Side-Chain Replacements in a Nanobody Against a DUF3509 Protein

The surface covered by this nanobody combines a helical stretch with a short strand near the target's C-terminus. The target is a DUF3509 domain-containing protein from Pseudomonadaceae, and the sequence shown may be just one domain of it.

Target: MTTPITRNTAMRLASEAFVPYGCKVRSHEADDSFSLTVHDLQGQVVLSIENIQSTQYANPLRLAGVIGQARADLQRQGRNLDPWAMPFIPDPEVLPEAPPVY

Starting nanobody: QVQLVESGGGLVQAGGSLRLSCTASGYSISTFIMAWYRQAPGKERELVAAITPEGLLMYADSVKGRFTISRDNTKNTVSLQMDSLKPEDTAVYYCNAFWFGLYSDDEESFWGQGTQVTVSS

A model of the two together, with the target as the first chain:
């Protein structure tokens, strides 16, 4: 069974998925959604995803699909992204496991 | 309708390797998230690995570093390379094709019949 992802966890995962580009995430409490924007080195918005609702982010497979599509859209613009993989999250209240960084 | 056929299961010694393959017919997998699940006797079915249409990867912690999922949309297949196998990996492995609507609650899920993997100590 896959545990639902919280909005805060989904926002953290999405914010890390577009390196080296800047990514800003903003929550919307009224409908339990969030949005993100990706910026180039000049600060111009190159991708915007609005109103990512719990039906999209709480399922890890759906969230991976949303992020994967966004990354592919940027790559089709000729933009190079650092490698990134969706961490498997057995509990949305717990931070994803990652290798130690020294 | 989508039919998924798994192959590559069998009996293997601990530390060995197997490669599972899943071929879809009746529909292109190019827009599906493809996944492998497994179910050991008396346990719930669990996600092992998934790959999005765009190639974004997802692994269960218990298999990360040992298993590799890949897809070949031109052959309409998804594969799971399983290295450094352990007795705990013994299970029926199921191929899954998952589609969802980006702006709706629509989703579809299709399953193969499963292939047995048995890892002896």
């Amino acid at each position: 069974m896959t545990t639902p992802i919280t909005r805060n966890t989904a926002m953290r995962l999405a914010s890390e998925a577009f390196v080296p580009y800047g990514c800003k995430v903003r929550s919307h409490e009224a409908d339990d959604s969030f949005s993100l924007t990706v910026h180039d080195l000049q600060g111009q918005v190159v991708l915007s995803i609005e109103n990512i609702q719990s039906t999209q982010y709480a399922n890890p497979l759906r969230l991976a699909g949303v992020i994967g599509q966004a990354r592919a859209d940027l790559q089709r613009q000729g933009r190079n992204l650092d490698p990134w993989a969706m961490p498997f999250i057995p509990d949305p209240e717990v931070l994803p496991e990652a290798p130690p960084v020294y | 309708q989508v039919q998924l056929v798994e192959s590559g299961g069998g009996l293997v010694q601990a530390g060995g390797s197997l490669r599972l393959s899943c071929t879809a017919s009746g529909y292109s997998i190019s827009t599906f998230i493809m996944a492998w699940y497994r179910q050991a006797p008396g346990k719930e079915r669990e996600l092992v690995a998934a790959i999005t249409p765009e190639g974004l990867l997802m692994y269960a912690d218990s298999v990360k570093g040992r298993f590799t999922i890949s897809r070949d949309n031109t052959k309409n297949t998804v594969s799971l390379q399983m290295d450094s196998l352990k007795p705990e990996d013994t299970a029926v492995y199921y191929c899954n094709a998952f589609w969802f609507g980006l702006y709706s609650d629509d989703e579809e899920s299709f399953w193969g019949q499963g292939t047995q993997v048995t890892v002896s100590s």

All structures and binding effects described here are predicted by computation, not measured in a laboratory. Residues are numbered sequentially along each chain, without an antibody numbering scheme. Replacements are always in the binder, and their contact partners are in the target. Each mutant is made from, and compared with, the best design so far, called the parent.

The first mutant changes Thr52 to Ser in CDR2, and Phe98 to Trp and Leu102 to Arg in CDR3. Thr52 rests on target Ala64, and Phe98 on target Leu61 and Arg62. Leu102 contacts target Val66 and hydrogen-bonds through its backbone to Gln56. The combination is expected to hurt greatly. The model cannot place the mutant reliably, leaving no new contacts to inspect, but trimming one nonpolar contact while enlarging another may spoil the fit.

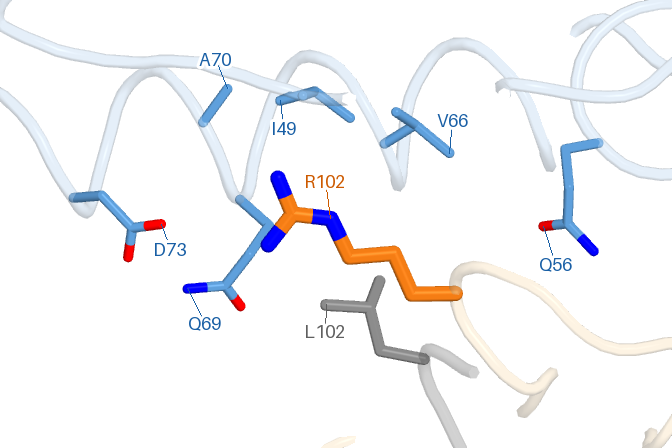
Leu102 to Arg near target Gln56, Val66 and Gln69, with the old side chain gray, the new one orange and target residues blue. These views use one predicted model apiece and draw its polar contacts as dashes; the text goes by what most predictions agree on, which may be fewer bonds.

The second mutant carries Glu54 to Ala, Met58 to Tyr and Asp105 to Leu. In CDR2, Glu54 lies along target Gly68, Gln69 and Ala72, while Met58 meets target Pro60, Met86 and Phe88. Asp105, in CDR3, touches target Thr55. By the model, this mutant is far less likely to bind. Its position is uncertain, and a rigid ring at 58 may fit poorly where flexible methionine sat.

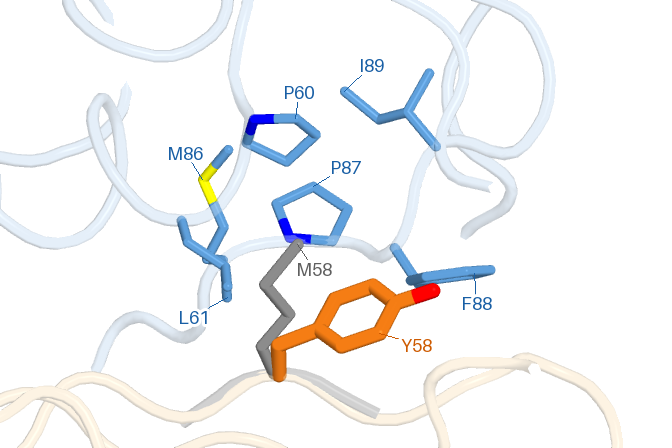
Met58 to Tyr, laid onto the parent's pose, near target Pro60, Met86 and Phe88.

Next come Glu54 to Ile, Gly101 to Phe and Asp106 to Thr. Glu54 leans on the target helix, the Gly101 backbone hydrogen-bonds to target Arg62, and Asp106 grazes that arginine. These replacements are expected to hurt badly, and no dependable complex emerges. Glycine permits backbone angles that phenylalanine disfavors, so CDR3 may be distorted.

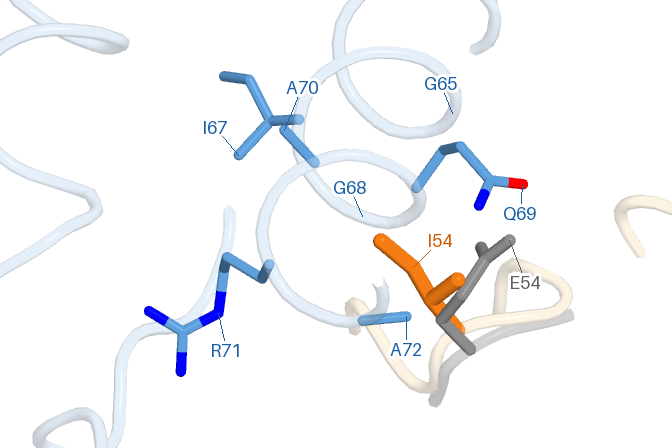
Glu54 to Ile, laid onto the parent's pose, near target Gly68, Gln69 and Ala72.

The fourth mutant introduces Thr52 to Asn, Phe98 to Tyr and Leu102 to Thr, at the positions facing target Ala64, Leu61 and Arg62, and Gln56 and Val66, respectively. Binding becomes much less likely, by the model. All three side chains gain polarity, but without a trustworthy structure none can be singled out.

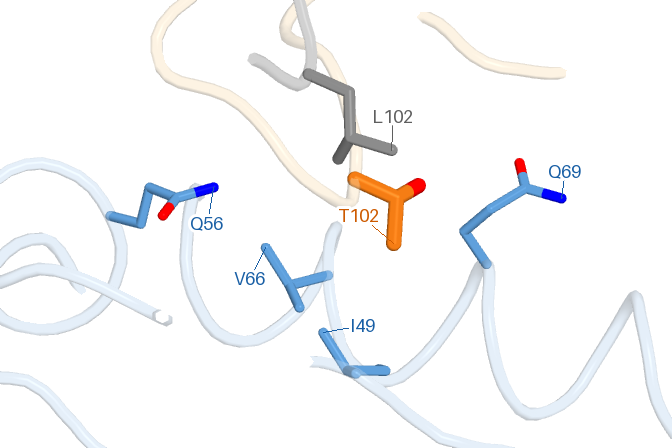
Leu102 to Thr near target Gln56, Val66 and Gln69.

Glu54 to Lys, Phe100 to Tyr and Asp105 to Asn make up the fifth mutant. Glu54 and Asp105 touch the target near Gly68 and at Thr55, and the Phe100 ring covers target Arg62, Gly65 and Val66. The set is expected to hurt severely, and the binder's placement is unresolved. Removing two acids and adding a base may be unfavorable near target Arg62.

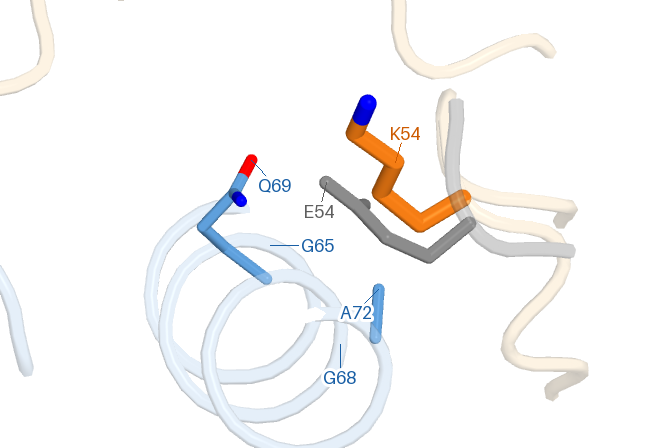
Glu54 to Lys near target Gly68, Gln69 and Ala72.

The sixth mutant combines Met58 to Leu, Phe100 to Tyr, Leu102 to Lys and Ser104 to Thr. Met58 sits among target Pro60, Met86 and Phe88, Phe100 and Leu102 share target Val66, and the Ser104 backbone bonds to target Arg62. By the model, it is far more likely to bind, and it becomes the parent with all four replacements.

Leu58 keeps methionine's partners, Thr104 keeps the backbone bond, and Tyr100 stays on target Arg62 and Gly65. Lys102 only brushes target Gln56 and Gln69. Elsewhere, binder Ala35 gains contact with target Leu61, and framework Leu47 with both Pro60 and Leu61. Closer seating on this hydrophobic patch may explain the gain. Tyr100 also appears in the fifth mutant, showing that a poor combination does not condemn each member.

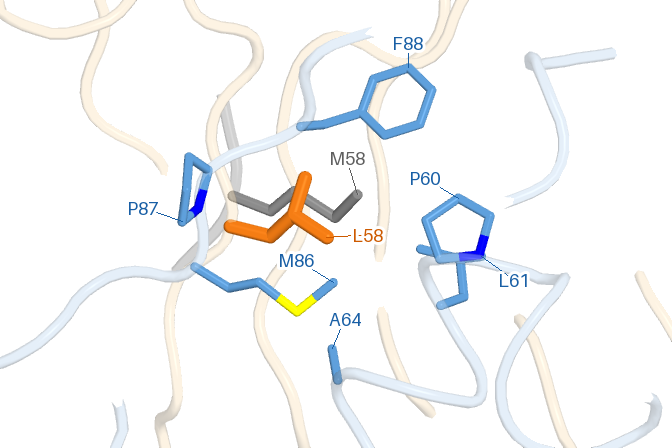
Met58 to Leu near target Pro60, Met86 and Phe88.

The new parent receives Thr52 to Ile, Glu54 to Met, Tyr100 to Asp and Asp105 to Ala. The first three old residues line the target helix, and Asp105 now hydrogen-bonds to target Thr55. This is expected to hurt considerably. No reliable arrangement is found, perhaps because aspartate cannot cover the helix as an aromatic ring does.

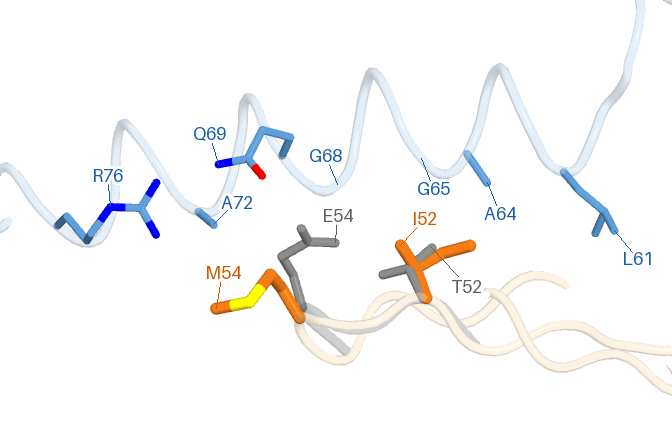
Glu54 to Met and Thr52 to Ile, laid onto the parent's pose, near target Ala64, Gly68 and Ala72.

The eighth mutant has Ala35 to Leu, Leu57 to Arg, Tyr59 to Phe and Tyr100 to His. Ala35, in CDR1, meets target Leu61, and Tyr100 meets target Arg62 and Gly65. Leu57 and Tyr59 form backbone-to-backbone hydrogen bonds with target Met86, and Tyr59 also with Phe88. The model rates binding much less likely and settles on no clear complex. Where alanine already reaches the target, leucine may simply be too large.

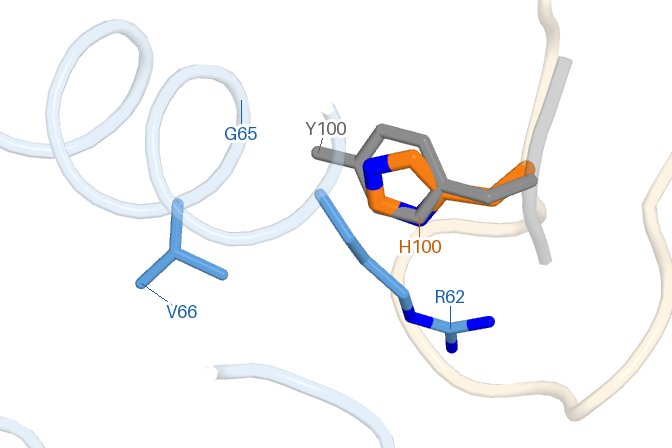
Tyr100 to His, laid onto the parent's pose, near target Arg62, Gly65 and Val66.

Ile33 to Ser, Glu54 to Ile, Leu56 to Ile and Phe98 to His follow. Ile33 and Phe98 both contact target Leu61, Glu54 lies on the helix, and Leu56 nestles among target Ala64, Ile67, Gly68 and Trp84. Together they are expected to hurt a great deal. The geometry is uncertain, but two polar substitutes plausibly leave target Leu61 poorly covered.

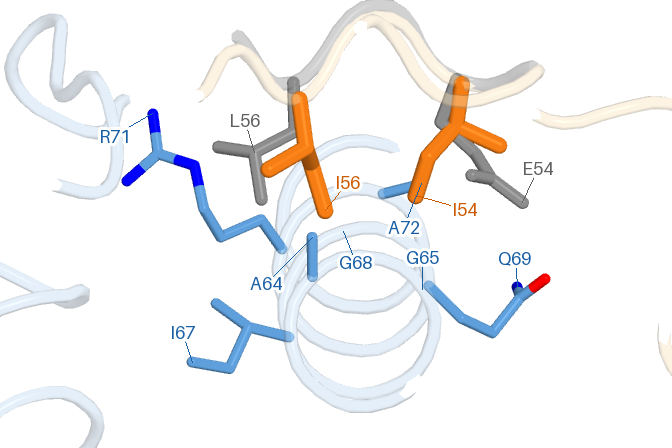
Leu56 to Ile and Glu54 to Ile, laid onto the parent's pose, near target Ala64, Ile67 and Gly68.

In the tenth mutant, the replacements are Thr52 to Ile, Phe98 to Leu and Asp106 to Glu. Thr52 touches target Ala64, Phe98 spans target Leu61 and Arg62, and the Asp106 backbone now bonds to that arginine. Binding is far less likely, by the model, with no well-defined complex. Losing the ring may matter, since aromatic faces pair well with arginine.

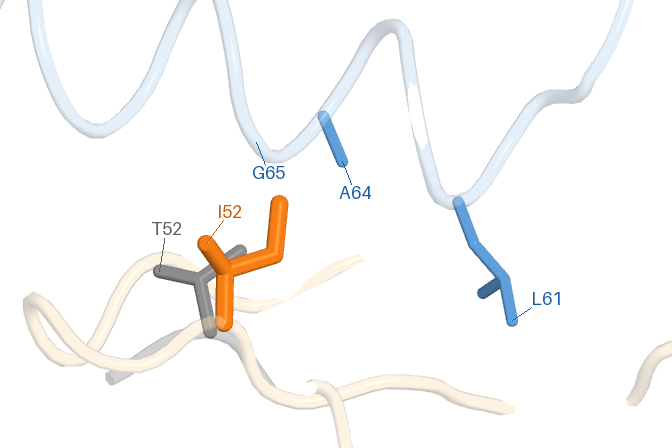
Thr52 to Ile, laid onto the parent's pose, near target Leu61, Ala64 and Gly65.

The eleventh mutant joins Glu54 to Gln, at the contact with target Gly68, Gln69 and Ala72, with two reversions. Leu58 to Met lies beside target Pro60, and Tyr100 to Phe beside target Arg62. These modest changes are expected to hurt sharply, and the binder has no secure placement. The cause could be the lost charge, the partial undoing of the sixth mutant, or both.

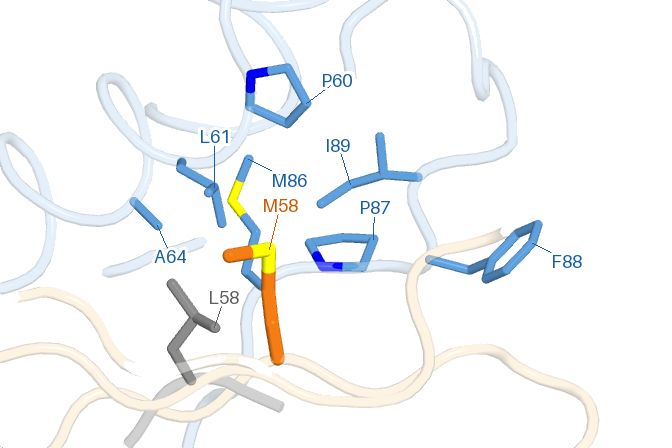
Leu58 to Met near target Pro60, Met86 and Phe88.

Thr52 to Tyr, Glu54 to Ile, Asn96 to Tyr and Asp105 to Asn form the twelfth mutant. Thr52 and Glu54 face the target helix, Asn96 of CDR3 skims target Leu61, and Asp105 bonds to target Thr55. The model finds it much less likely to bind and cannot position it dependably. Two added rings may crowd the helix.

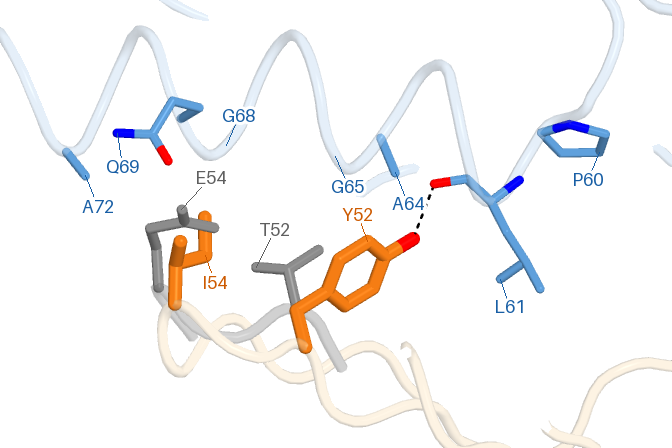
Thr52 to Tyr and Glu54 to Ile near target Ala64, Gly68 and Ala72.

The thirteenth mutant carries Glu54 to Gln, Leu58 to Met, Phe98 to Leu and Tyr100 to Phe. It differs from the eleventh only at 98, where the ring contacts target Leu61 and Arg62. It is expected to hurt heavily, with the structure again in doubt. The other three replacements already fare badly together, so little is learned about leucine here.

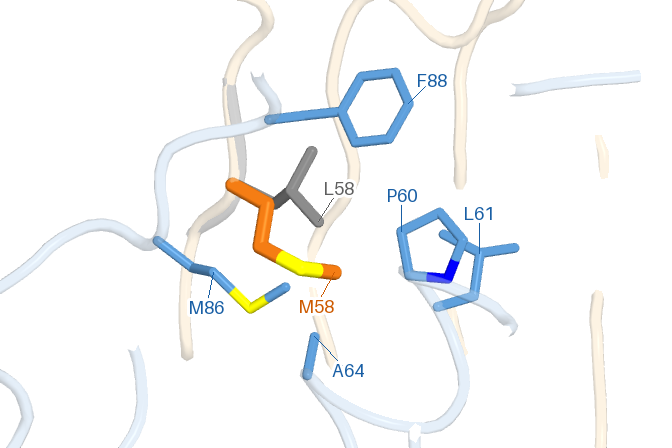
Leu58 to Met, laid onto the parent's pose, near target Pro60, Met86 and Phe88.

Next are Ala50 to Gly, Leu57 to Met, Tyr100 to Phe and Asp105 to Glu. Ala50 lightly touches target Leu61, Leu57 pairs with the target Met86 backbone, Tyr100 covers target Arg62 and Gly65, and Asp105 bonds to target Thr55. By the model, the mutant is far less likely to bind.

Here the contacts can be read. Phe100 reaches more of the helix, adding target Val66 and Gln69, but Met57 loses the backbone bond and Glu105 merely brushes target Gln53. Binder Ala35 leaves target Leu61, Leu47 leaves Pro60, and Leu58 trades Phe88 for Leu61. Binder Asp61 and Lys64 now meet target Phe88. The binder seems to have shifted, weakening the strand pairing and hydrophobic seating.

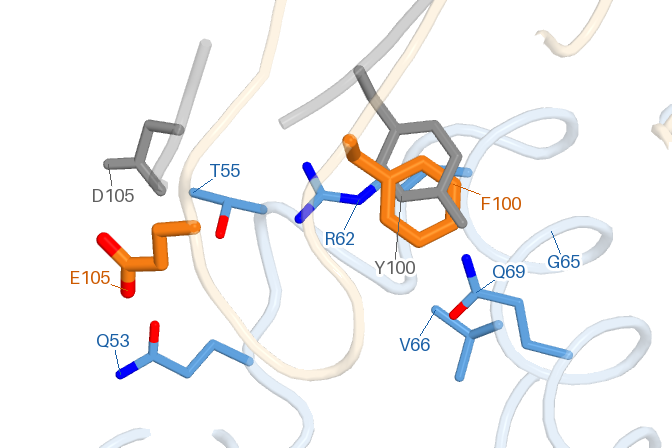
Tyr100 to Phe and Asp105 to Glu near target Gln53, Thr55, Arg62 and Val66.

The fifteenth mutant makes the replacements Leu57 to Trp, Leu58 to Lys and Tyr100 to Phe. The two leucines adjoin the target strand at Met86, and the tyrosine lies on target Arg62. A large loss in the likelihood of binding is predicted, with no convincing complex. Burying lysine's charge among target Pro60, Met86 and Phe88 would probably be costly.

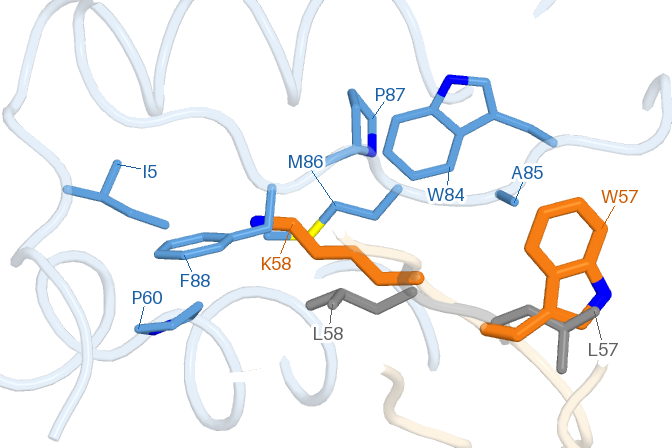
Leu58 to Lys and Leu57 to Trp, laid onto the parent's pose, near target Pro60, Met86 and Phe88.

The sixteenth has Leu56 to Ile, Leu57 to Ile, Leu58 to Phe and Asp105 to Ser. These leucines run from target Ala64 and Trp84 to the strand, while Asp105 bonds to target Thr55. The group is expected to hurt greatly, and its placement is unreliable. Hydrophobicity is preserved, so shape may be at fault: isoleucine branches nearer the backbone, and phenylalanine needs more room.

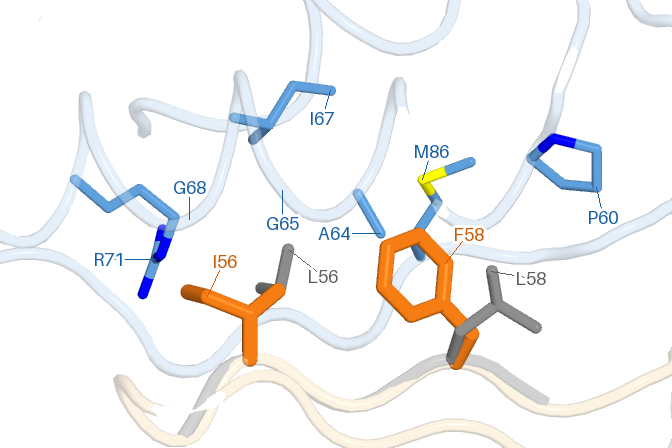
Leu56 to Ile and Leu58 to Phe, laid onto the parent's pose, near target Pro60, Ala64, Ile67 and Met86.

Another mutant combines Ile33 to Phe, Leu56 to Phe, Asn96 to His and Tyr100 to His. Ile33 and, more lightly, Asn96 touch target Leu61. Leu56 sits between the helix and target Trp84, and Tyr100 rests on target Arg62. Binding is much less likely, by the model. No firm structure results, and three new rings may overfill the interface.

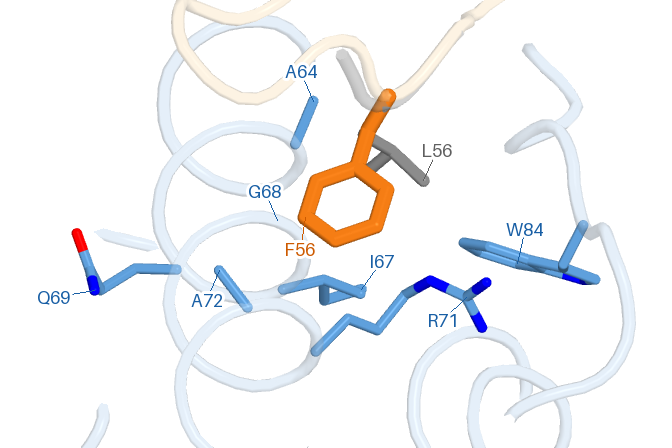
Leu56 to Phe, laid onto the parent's pose, near target Ala64, Ile67, Gly68 and Trp84.

The eighteenth mutant introduces Leu58 to Gly, Tyr103 to Glu, Asp105 to Gly and Ser109 to Glu. Leu58 contacts target Pro60, Met86 and Phe88, and Asp105 bonds to target Thr55. Tyr103 and Ser109, in CDR3, have no consistent partners. The set is expected to help, and this mutant becomes the parent.

Gly58 only grazes target Met86 and Phe88, Gly105 grazes Arg62, and neither glutamate makes a lasting contact. Binder Ala50 now meets target Phe88, and Lys102 hydrogen-bonds to target Gln69. However, binder Asp61 loses a backbone bond to target Phe88, and Gly101 and Thr104 lose theirs to Arg62. Removing the side chain at 58 may let the target phenylalanine settle closer, though the contacts do not clearly explain the gain.

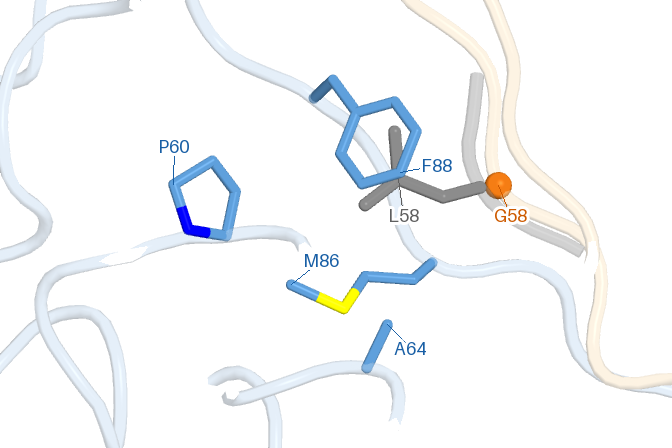
Leu58 to Gly near target Pro60, Met86 and Phe88.

This parent receives Phe98 to Tyr, Gly105 to Asp and Glu109 to Ser. Phe98 lies against target Leu61 and Arg62, Gly105 skims the arginine, and Glu109 has no regular partner. By the model, the mutant is more likely to bind, and all three replacements are kept.

Tyr98 retains both contacts and adds a hydrogen bond to target Arg62. Asp105 touches that arginine only lightly, Ser109 stays free, and binder Lys102 lets go of target Gln69. The new bond is a plausible contributor, although it is not tested alone, and Tyr98 also occurs in the unfavorable fourth mutant.

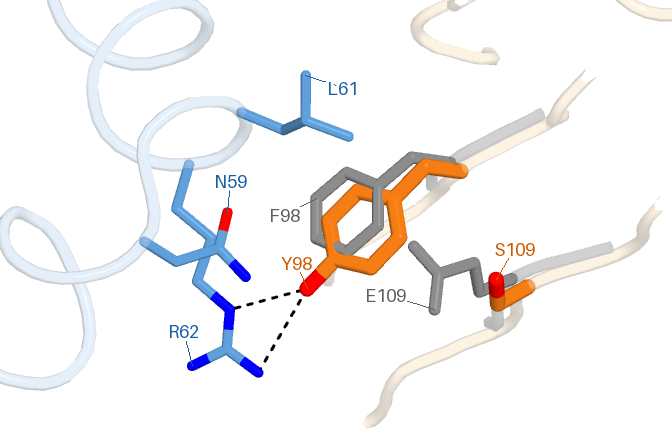
Phe98 to Tyr and Glu109 to Ser near target Asn59, Leu61 and Arg62.

The nineteenth mutant is the best design overall. By the model, it is far more likely to bind than the starting nanobody, and its interface is predicted with confidence. Its net replacements are Met58 to Gly, Phe98 to Tyr, Phe100 to Tyr, Leu102 to Lys, Tyr103 to Glu and Ser104 to Thr.

Best design: QVQLVESGGGLVQAGGSLRLSCTASGYSISTFIMAWYRQAPGKERELVAAITPEGLLGYADSVKGRFTISRDNTKNTVSLQMDSLKPEDTAVYYCNAYWYGKETDDEESFWGQGTQVTVSS

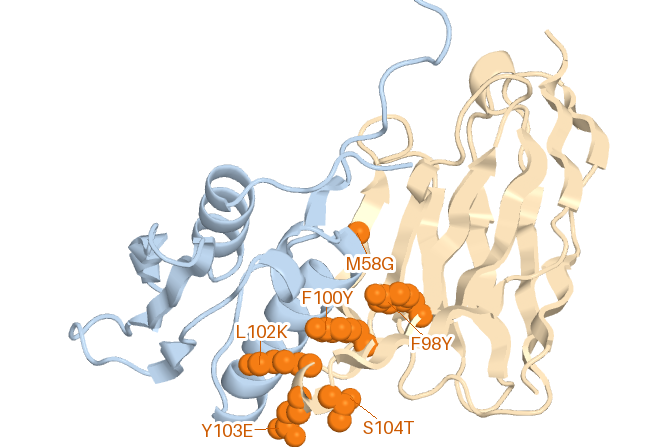
The whole final complex, with the target pale blue, the binder pale orange and side chains that differ from the start as orange spheres.

The predictions favor a binder that covers target Pro60, Leu61 and Phe88 with modest nonpolar side chains, here Ile33, Ala35, Leu47 and Ala50. They favor backbone pairing of binder Leu57 and Tyr59 with target Met86 and Phe88, with leucine or glycine between them at 58. Along the target helix, binder Thr52 suits Ala64, Glu54 lies over Gly68, Gln69 and Ala72, and Leu56 fits between Ile67 and Trp84. Target Arg62 is best served by aromatic rings and an acid: binder Tyr98 with its hydrogen bond, Tyr100, and Glu107 with a salt bridge. Binder Lys102 adds a contact with target Gln56.

The predictions disfavor mutants with extra bulk around target Leu61, aromatic or charged residues at binder position 58, or no aromatic ring at 98 or 100. Every mutant that replaces binder Thr52, Glu54, Leu56 or Leu57 is also far less likely to bind, by the model. Because replacements always come in groups, these are preferences among combinations, and the effect of any single side chain remains an inference.